Student: What is the target, and where does the binder sit?

Tutor: It is a PepSY-like domain-containing protein from Capnocytophaga, possibly just one domain. The site spans an exposed strand, a neighbouring helical stretch and an acidic patch.

Student: The target sequence is: AAMAQDDVQITFDKLPAKDEGIVKAYSPKDDVQITFDELPAKAQSFVKTHFPKEEVASVWKDTEMLRVEDYTVALSNGTKVEFLPNGEWKEIKKSRGSEIPAKIIPNGIAQYVSQNYSGHPIKKISKERNGYEVELIGGTYLEFSRNGKFLRIGD

The starting design, a 65-residue minibinder, is: MITFILSAEEAVRFYRRTFKRLVKRARREGKSRRAARREAYEIMGYVRIDASPEVIRAMKRSVAQ

This is the structural model for those sequences.
Amino acid sequence: AAMAQDDVQITFDKLPAKDEGIVKAYSPKDDVQITFDELPAKAQSFVKTHFPKEEVASVWKDTEMLRVEDYTVALSNGTKVEFLPNGEWKEIKKSRGSEIPAKIIPNGIAQYVSQNYSGHPIKKISKERNGYEVELIGGTYLEFSRNGKFLRIGD
Amino acid sequence: MITFILSAEEAVRFYRRTFKRLVKRARREGKSRRAARREAYEIMGYVRIDASPEVIRAMKRSVAQ
């Protein structure tokens, strides 16, 4: 490839053997920009339903060994939505000056945050194997069960 | 030794994506969020970056969230 003045060279040297597999499996070409219409139908519907007034700035497909790892939608207001390969949403991070739509947030989580962290809106919510992880404006991390019940304050 | 030559924009995405994969691996192993991120930062310490300071700052911002 032709080198431009601002081209970047990234080198992994003397990487421990246990970590080599992740780097060897990674290719910069595995992260490709796609059109909105190339998203799974479920992801397309989610974006249209919950962000109807926001323009889609970019859509990215992340693959590993020819398998889709995730999709990321960046909205023009800076909000990012990550989807699993099957189109289920995985993580939503808002930008400054926007809010995560209330309908996305499980009621128990919304109630807990409003009651115990008034004035600290949810900045990021992610679905994890054990439940939900929630980051608030201000930096607090909270963990909730799959049913939306508060479990603990995270790191 | 593994080397990539990328545009600035591609490099920031690559850096963030590599970090994210490392965190996910550590989380699957049962590590806390903080421990998984610490491990990912340690592994990224083996990365040599030949880039402008602005790009390096963008990379560091991309994973600091």
């Amino acid at each position: 490839a032709a080198m431009a003045q601002d081209d970047v060279q990234i080198t992994f040297d003397k990487l421990p053997a246990k970590d080599e597999g992740i780097v060897k499996a990674y290719s910069p070409k595995d992260d490709v920009q796609i059109t909105f219409d190339e998203l799974p139908a479920k992801a397309q519907s989610f974006v249209k339903t919950h962000f109807p007034k926001e323009e889609v700035a970019s859509v990215w497909k992340d693959t590993e060994m020819l398998r889709v790892e995730d999709y990321t939608v960046a909205l023009s207001n800076g909000t990012k939505v990550e989807f699993l390969p099957n189109g289920e949403w995985k993580e939503i991070k808002k930008s400054r000056g926007s809010e995560i739509p209330a309908k996305i947030i499980p009621n128990g989580i919304a109630q807990y945050v409003s009651q115990n962290y008034s004035g600290h809106p949810i900045k990021k919510i992610s679905k994890e194997r054990n439940g939900y992880e929630v980051e608030l404006i201000g930096g607090t991390y909270l963990e909730f069960s799959r049913n939306g019940k508060f479990l603990r304050i995270g790191d | 030794m593994i080397t990539f030559i990328l545009s600035a924009e591609e490099a920031v995405r690559f850096y963030r994506r590599t970090f994210k994969r490392l965190v996910k691996r550590a989380r699957r192993e049962g590590k806390s969020r903080r421990a998984a991120r610490r491990e990912a930062y340690e592994i990224m310490g083996y990365v040599r970056i030949d880039a402008s300071p602005e790009v390096i700052r963008a990379m560091k911002r991309s994973v600091a969230q």

Tutor: All structures and binding effects here are computed, not measured, and may be mistaken. Each variant mutates the current lead and replaces it only if predicted to bind better.

Student: In the binder's first helix, Arg17 forms a salt bridge with target Asp62, and Arg25 with target Asp19. Tell me if R17E/R25K compromises binding.

Tutor: Yes, predicted binding is compromised. Glu17 faces target Asp31 and Asp62, and Lys25 loses its salt bridge. Repulsion between acids is a likely cause, though either mutation could contribute.

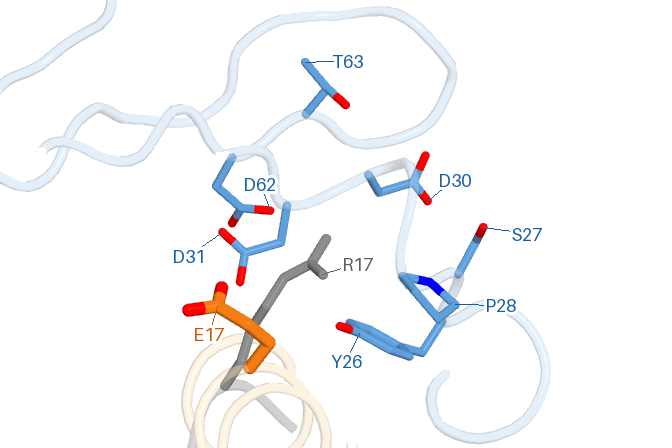
R17E near target Asp31 and Asp62, with the old side chain gray, the new one orange and target residues blue. The close-ups each come from a single predicted structure, whose polar contacts are dashed; the discussion ignores those that don't recur across predictions.

Student: Binder Leu22, in the same helix, rests against target Ile22. I only want improvements. Does L22V qualify?

Tutor: It doesn't; predicted binding is flat. Valine still reaches target Ile22, so the shorter hydrophobe apparently suffices.

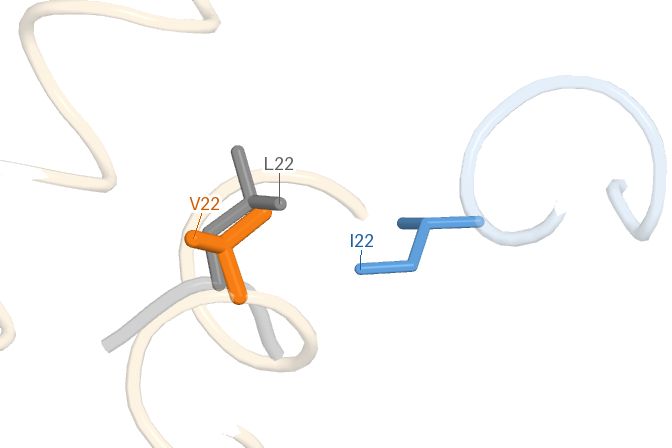
L22V beside target Ile22.

Student: Ile2, in the binder's first strand, pairs with target Phe12's backbone and touches target Val23 and Lys24. True or false: I2L weakens binding.

Tutor: False; it is predicted to bind about as well. Leucine keeps those contacts, as might be expected of an isomer.

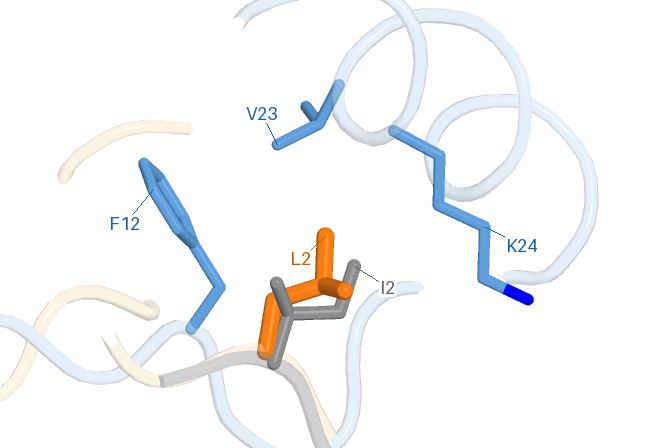
I2L with target Phe12, Val23 and Lys24.

Student: First-helix Phe14 contacts target Ile10, Phe12, Tyr26 and Pro28. Second-helix Tyr46 lies along target Lys14 to Pro16. Does F14V/Y46L make a better or worse binder?

Tutor: Neither; the prediction stays comparable. Val14 retains only target Tyr26, while Leu46 keeps target Leu15 and a backbone hydrogen bond to target Asp13. Neither ring seems essential here.

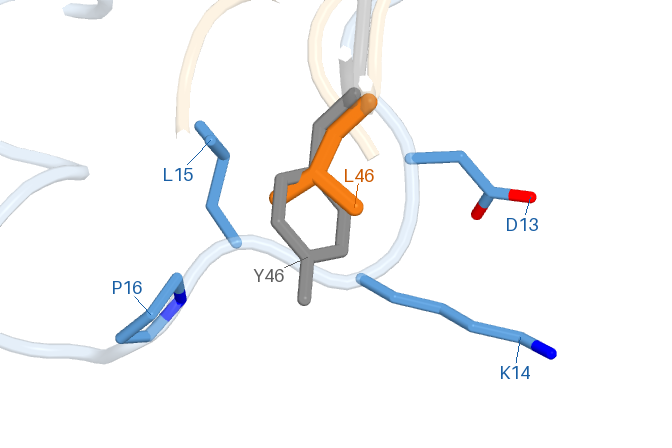
Y46L beside target Asp13 to Pro16.

Student: First-helix Arg21 bridges to target Asp62 and hydrogen-bonds to target Thr63's backbone. Does R21K reduce affinity?

Tutor: No, it raises predicted affinity and becomes the current lead. Lysine gives up that hydrogen bond but pairs with target Glu64 as well as Asp62, which may explain the gain.

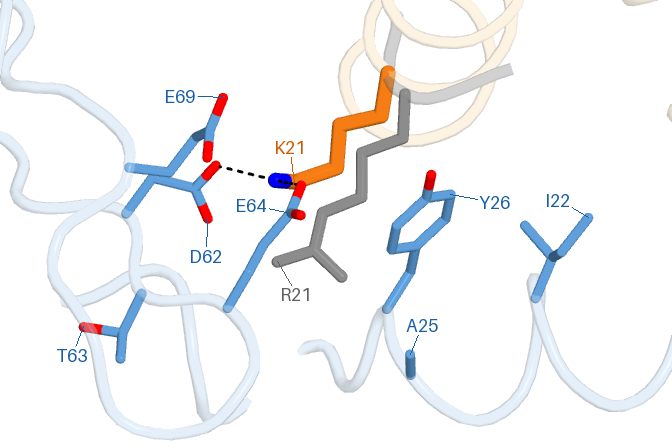
R21K near target Asp62, Thr63 and Glu64.

Student: In the first helix, Ala8 grazes target Asp6 and Val8, and Thr18 grazes target Phe12 and Tyr26. Tell me if A8P/T18I compromises binding.

Tutor: It doesn't; predicted binding strengthens, and both mutations join the current lead. Pro8 settles against target Asp6, and Ile18 against target Tyr26. Proline often suits a helix's start, and isoleucine a nonpolar surface, but their contributions can't be separated.

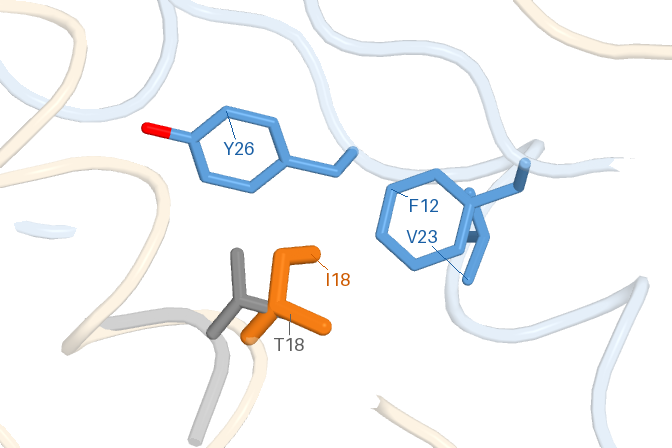
T18I with target Phe12, Val23 and Tyr26.

Student: Binder Phe14 now nestles among target Ile10, Phe12 and Tyr26. Does F14K qualify as an improvement?

Tutor: It doesn't; predicted binding falls sharply. Lysine hydrogen-bonds to target Tyr26's backbone but loses target Ile10 and Phe12. The earlier valine variant lost those too and held up, so the likelier problem is a charge in a hydrophobic patch.

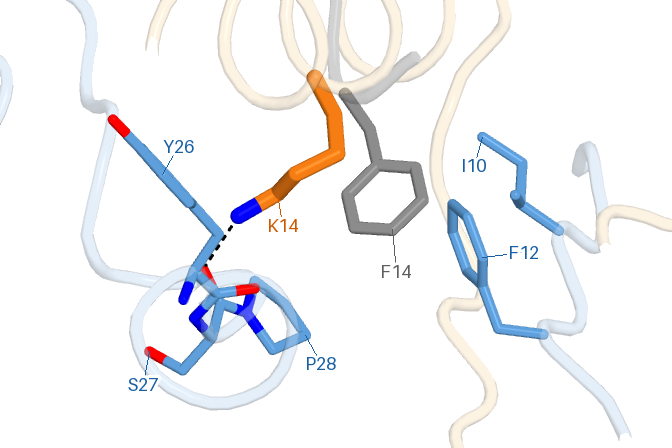
F14K among target Ile10, Phe12 and Tyr26.

Student: Binder Lys21 pairs with target Asp62 and Glu64, and Ala51, in a binder loop, touches target Val8. True or false: K21Y/A51Y binds less well than the current lead.

Tutor: True, far less well in the prediction. Tyr21 trades its salt bridges for contact with target Ile22 and Tyr26, and Tyr51 finds no stable partner. Lost charge, added bulk or both could be responsible.

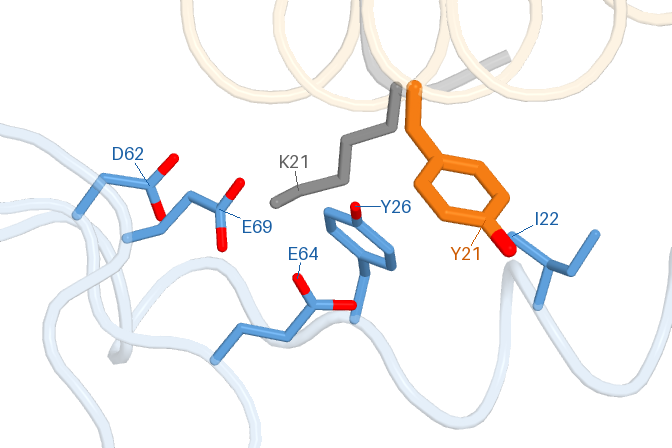
K21Y with target Ile22, Tyr26, Asp62 and Glu64.

Student: K21R restores arginine where binder Lys21 meets target Asp62 and Glu64. Better or worse?

Tutor: Neither; predicted binding is comparable, so lysine stays. Arginine keeps those partners and adds target Asp30 and Thr63. Lysine's earlier advantage doesn't recur, suggesting that positive charge matters more than which residue supplies it.

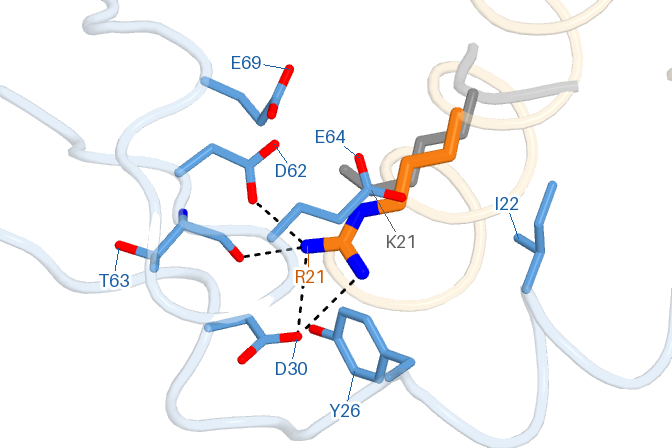
K21R near target Asp30, Asp62, Thr63 and Glu64.

Student: Binder Tyr46 covers target Lys14 to Pro16 and hydrogen-bonds to target Asp13 through its backbone. Does Y46M reduce affinity?

Tutor: No, predicted affinity is about unchanged. Methionine loses the hydrogen bond but still covers target Leu15 and Pro16, which is probably enough.

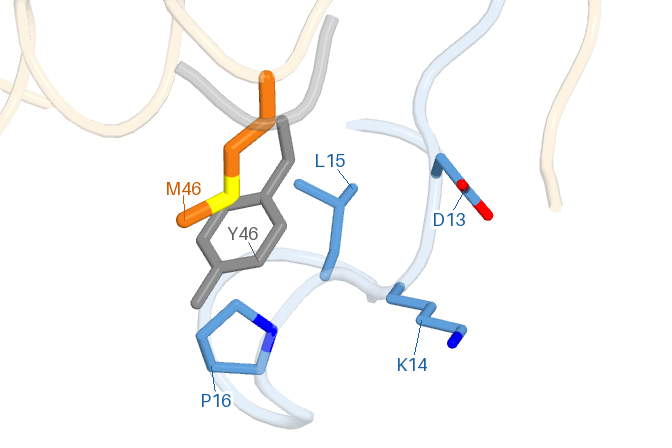
Y46M beside target Asp13 to Pro16.

Student: Binder Lys21 bridges to target Asp62 and Glu64, and second-helix Arg34 hydrogen-bonds to target Asp155. Tell me if K21D/R34H compromises binding.

Tutor: Yes, modelled binding suffers. Asp21 loses the salt bridges, while His34 keeps a backbone hydrogen bond to target Asp155. I suspect the charge reversal, though it isn't isolated.

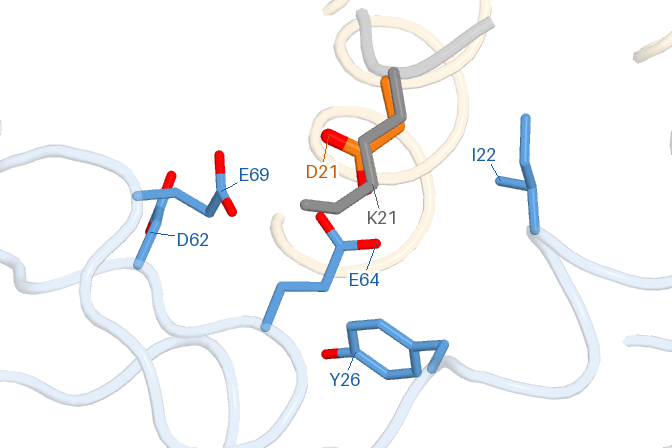
K21D near target Ile22, Asp62 and Glu64.

Student: First-strand Phe4 pairs with target Ile10's backbone, and its ring touches target Phe12, Val23 and Pro28. Is F4Q an improvement?

Tutor: No, predicted binding drops steeply. Glutamine keeps the backbone pairing but loses target Phe12 and Val23. A polar amide probably suits this nonpolar surface poorly.

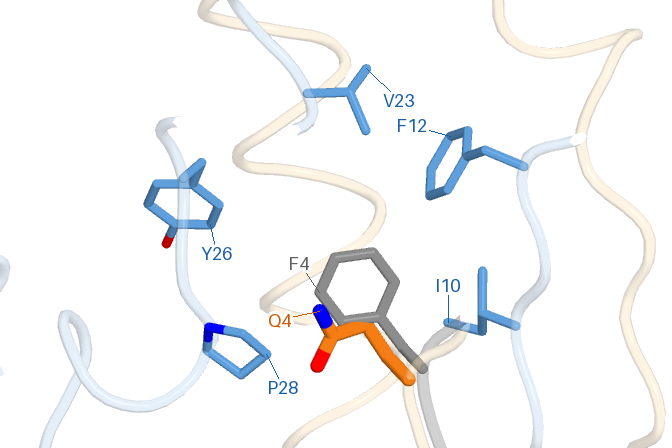
F4Q among target Ile10, Phe12, Val23 and Pro28.

Student: Take that same Phe4, plus second-strand Arg48, which pairs with target Thr11's backbone and bridges to target Asp13. True or false: F4V/R48E weakens binding.

Tutor: True, predicted binding is weaker, though less drastically than with F4Q. Val4 touches target Ile10 and Pro28 but misses Phe12 and Val23, while Glu48 switches its salt bridge to target Lys14. Valine may be too small, but Glu48 could share the blame.

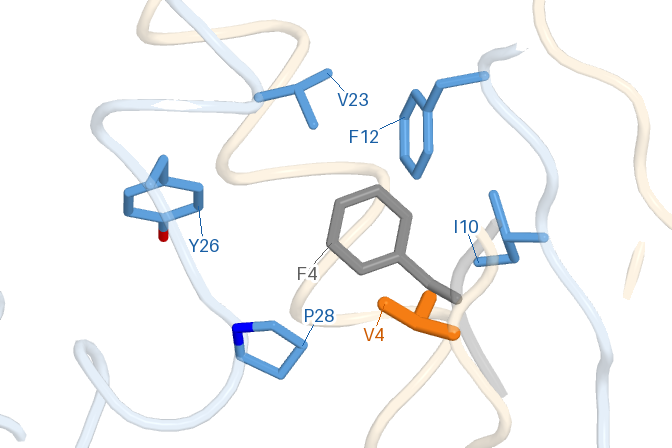
F4V among target Ile10, Phe12, Val23 and Pro28.

Student: Binder Ile2 touches target Val23 and Lys24, and binder Leu22 touches target Ile22. Is I2K/L22A better or worse?

Tutor: Neither; it is predicted to be comparable. Lys2 keeps target Val23 and the backbone pairing with target Phe12, while Ala22 hardly reaches target Ile22. Both original side chains look dispensable.

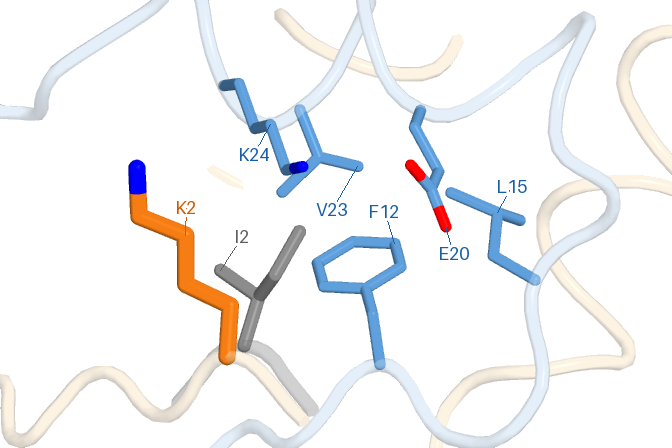
I2K with target Phe12, Val23 and Lys24.

Student: Binder Lys21 pairs with target Asp62 and Glu64, and second-strand Val47 contacts target Ile10 and Phe12. Does K21R/V47A reduce affinity?

Tutor: No, it raises predicted affinity and becomes the current lead. Arg21 again adds target Asp30 and Thr63. Ala47 keeps target Phe12, and binder Ile49 now meets target Ile10. K21R alone was neutral, so the gain points to V47A, alone or together with arginine, perhaps letting the strand sit more snugly.

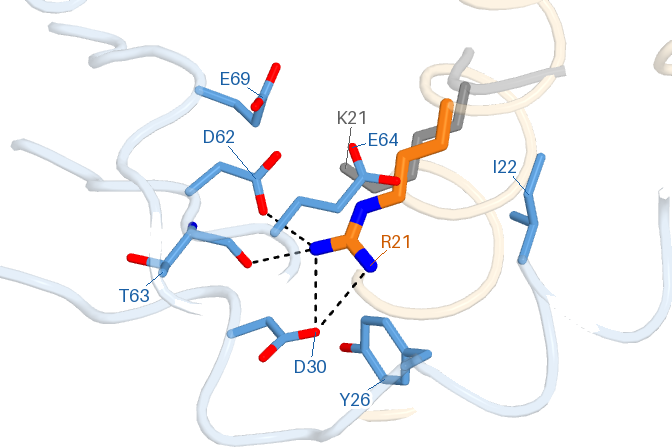
K21R with target Asp30, Asp62, Thr63 and Glu64.

Student: Second-helix Ile43 leans on target Asp19. Tell me if I43V compromises binding.

Tutor: No, predicted binding is intact. Valine keeps that contact, so the missing carbon seems unimportant.

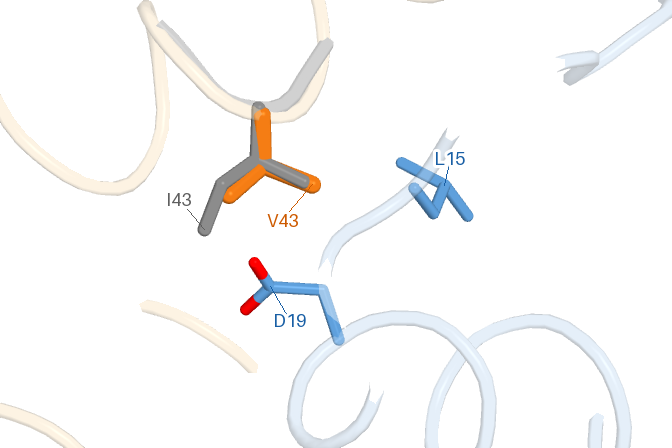
I43V near target Leu15 and Asp19.

Student: Ala51, in the binder loop, touches target Val8. Does A51F qualify as an improvement?

Tutor: It doesn't; predicted binding goes far down. The ring touches target Val8 and Ile10, but binder Met59 loses its contact with target Ile10. The Tyr51 variant also fared badly, so bulk here probably disturbs the surrounding packing.

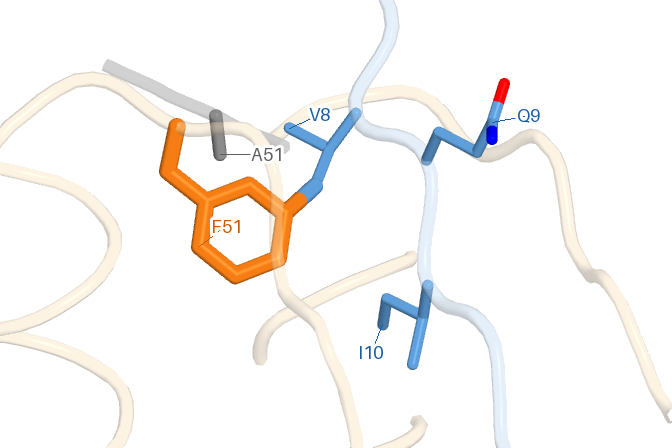
A51F beside target Val8, Gln9 and Ile10.

Student: Second-strand Asp50 pairs with target Gln9's backbone. True or false: D50L weakens binding.

Tutor: False; predicted binding is much the same. Leucine keeps the pairing and adds side-chain contact with target Gln9, so the backbone probably does the work.

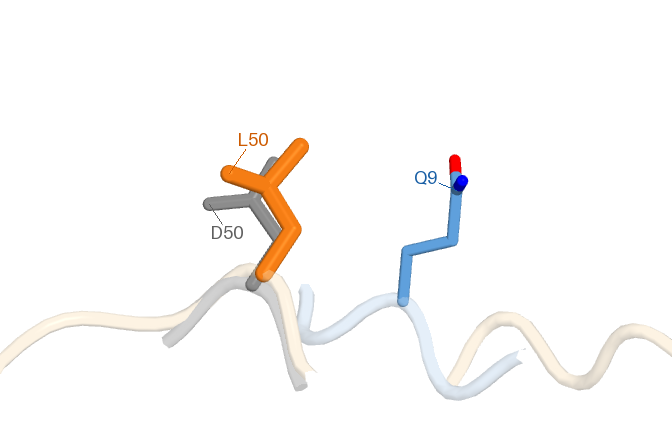
D50L beside target Gln9.

Student: Which design is best overall, and what does this target want?

Tutor: The current lead, predicted to bind far better than the start. It carries A8P/T18I/V47A, with position 21 back at arginine: MITFILSPEEAVRFYRRIFKRLVKRARREGKSRRAARREAYEIMGYARIDASPEVIRAMKRSVAQ

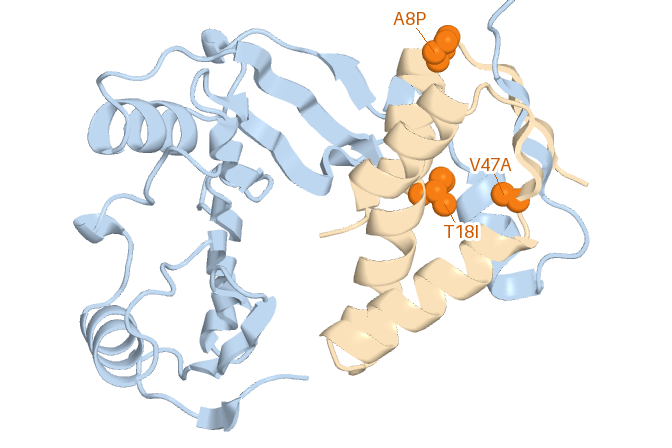
The final complex, with the target pale blue, the binder pale orange and side chains that differ from the start as orange spheres.

Tutor: The predictions favor binder strands that pair with the backbone of target Val8 to Phe12, along with hydrophobic cover for target Ile10, Phe12, Val23 and Tyr26. That means phenylalanine at binder position 4, a nonpolar residue at 14, and probably isoleucine at 18, which arrived with Pro8. Alanine suits binder positions 47 and 51.

Facing the acidic patch around target Asp31, Asp62 and Glu64, they favor Arg17 and either lysine or arginine at binder position 21. Binder positions 2, 22, 43, 46 and 50 tolerate the substitutions tried. The predictions argue against glutamine at 4, lysine at 14 and aromatic bulk at 51 and, less certainly because other mutations came along, against acids at 17 or 21.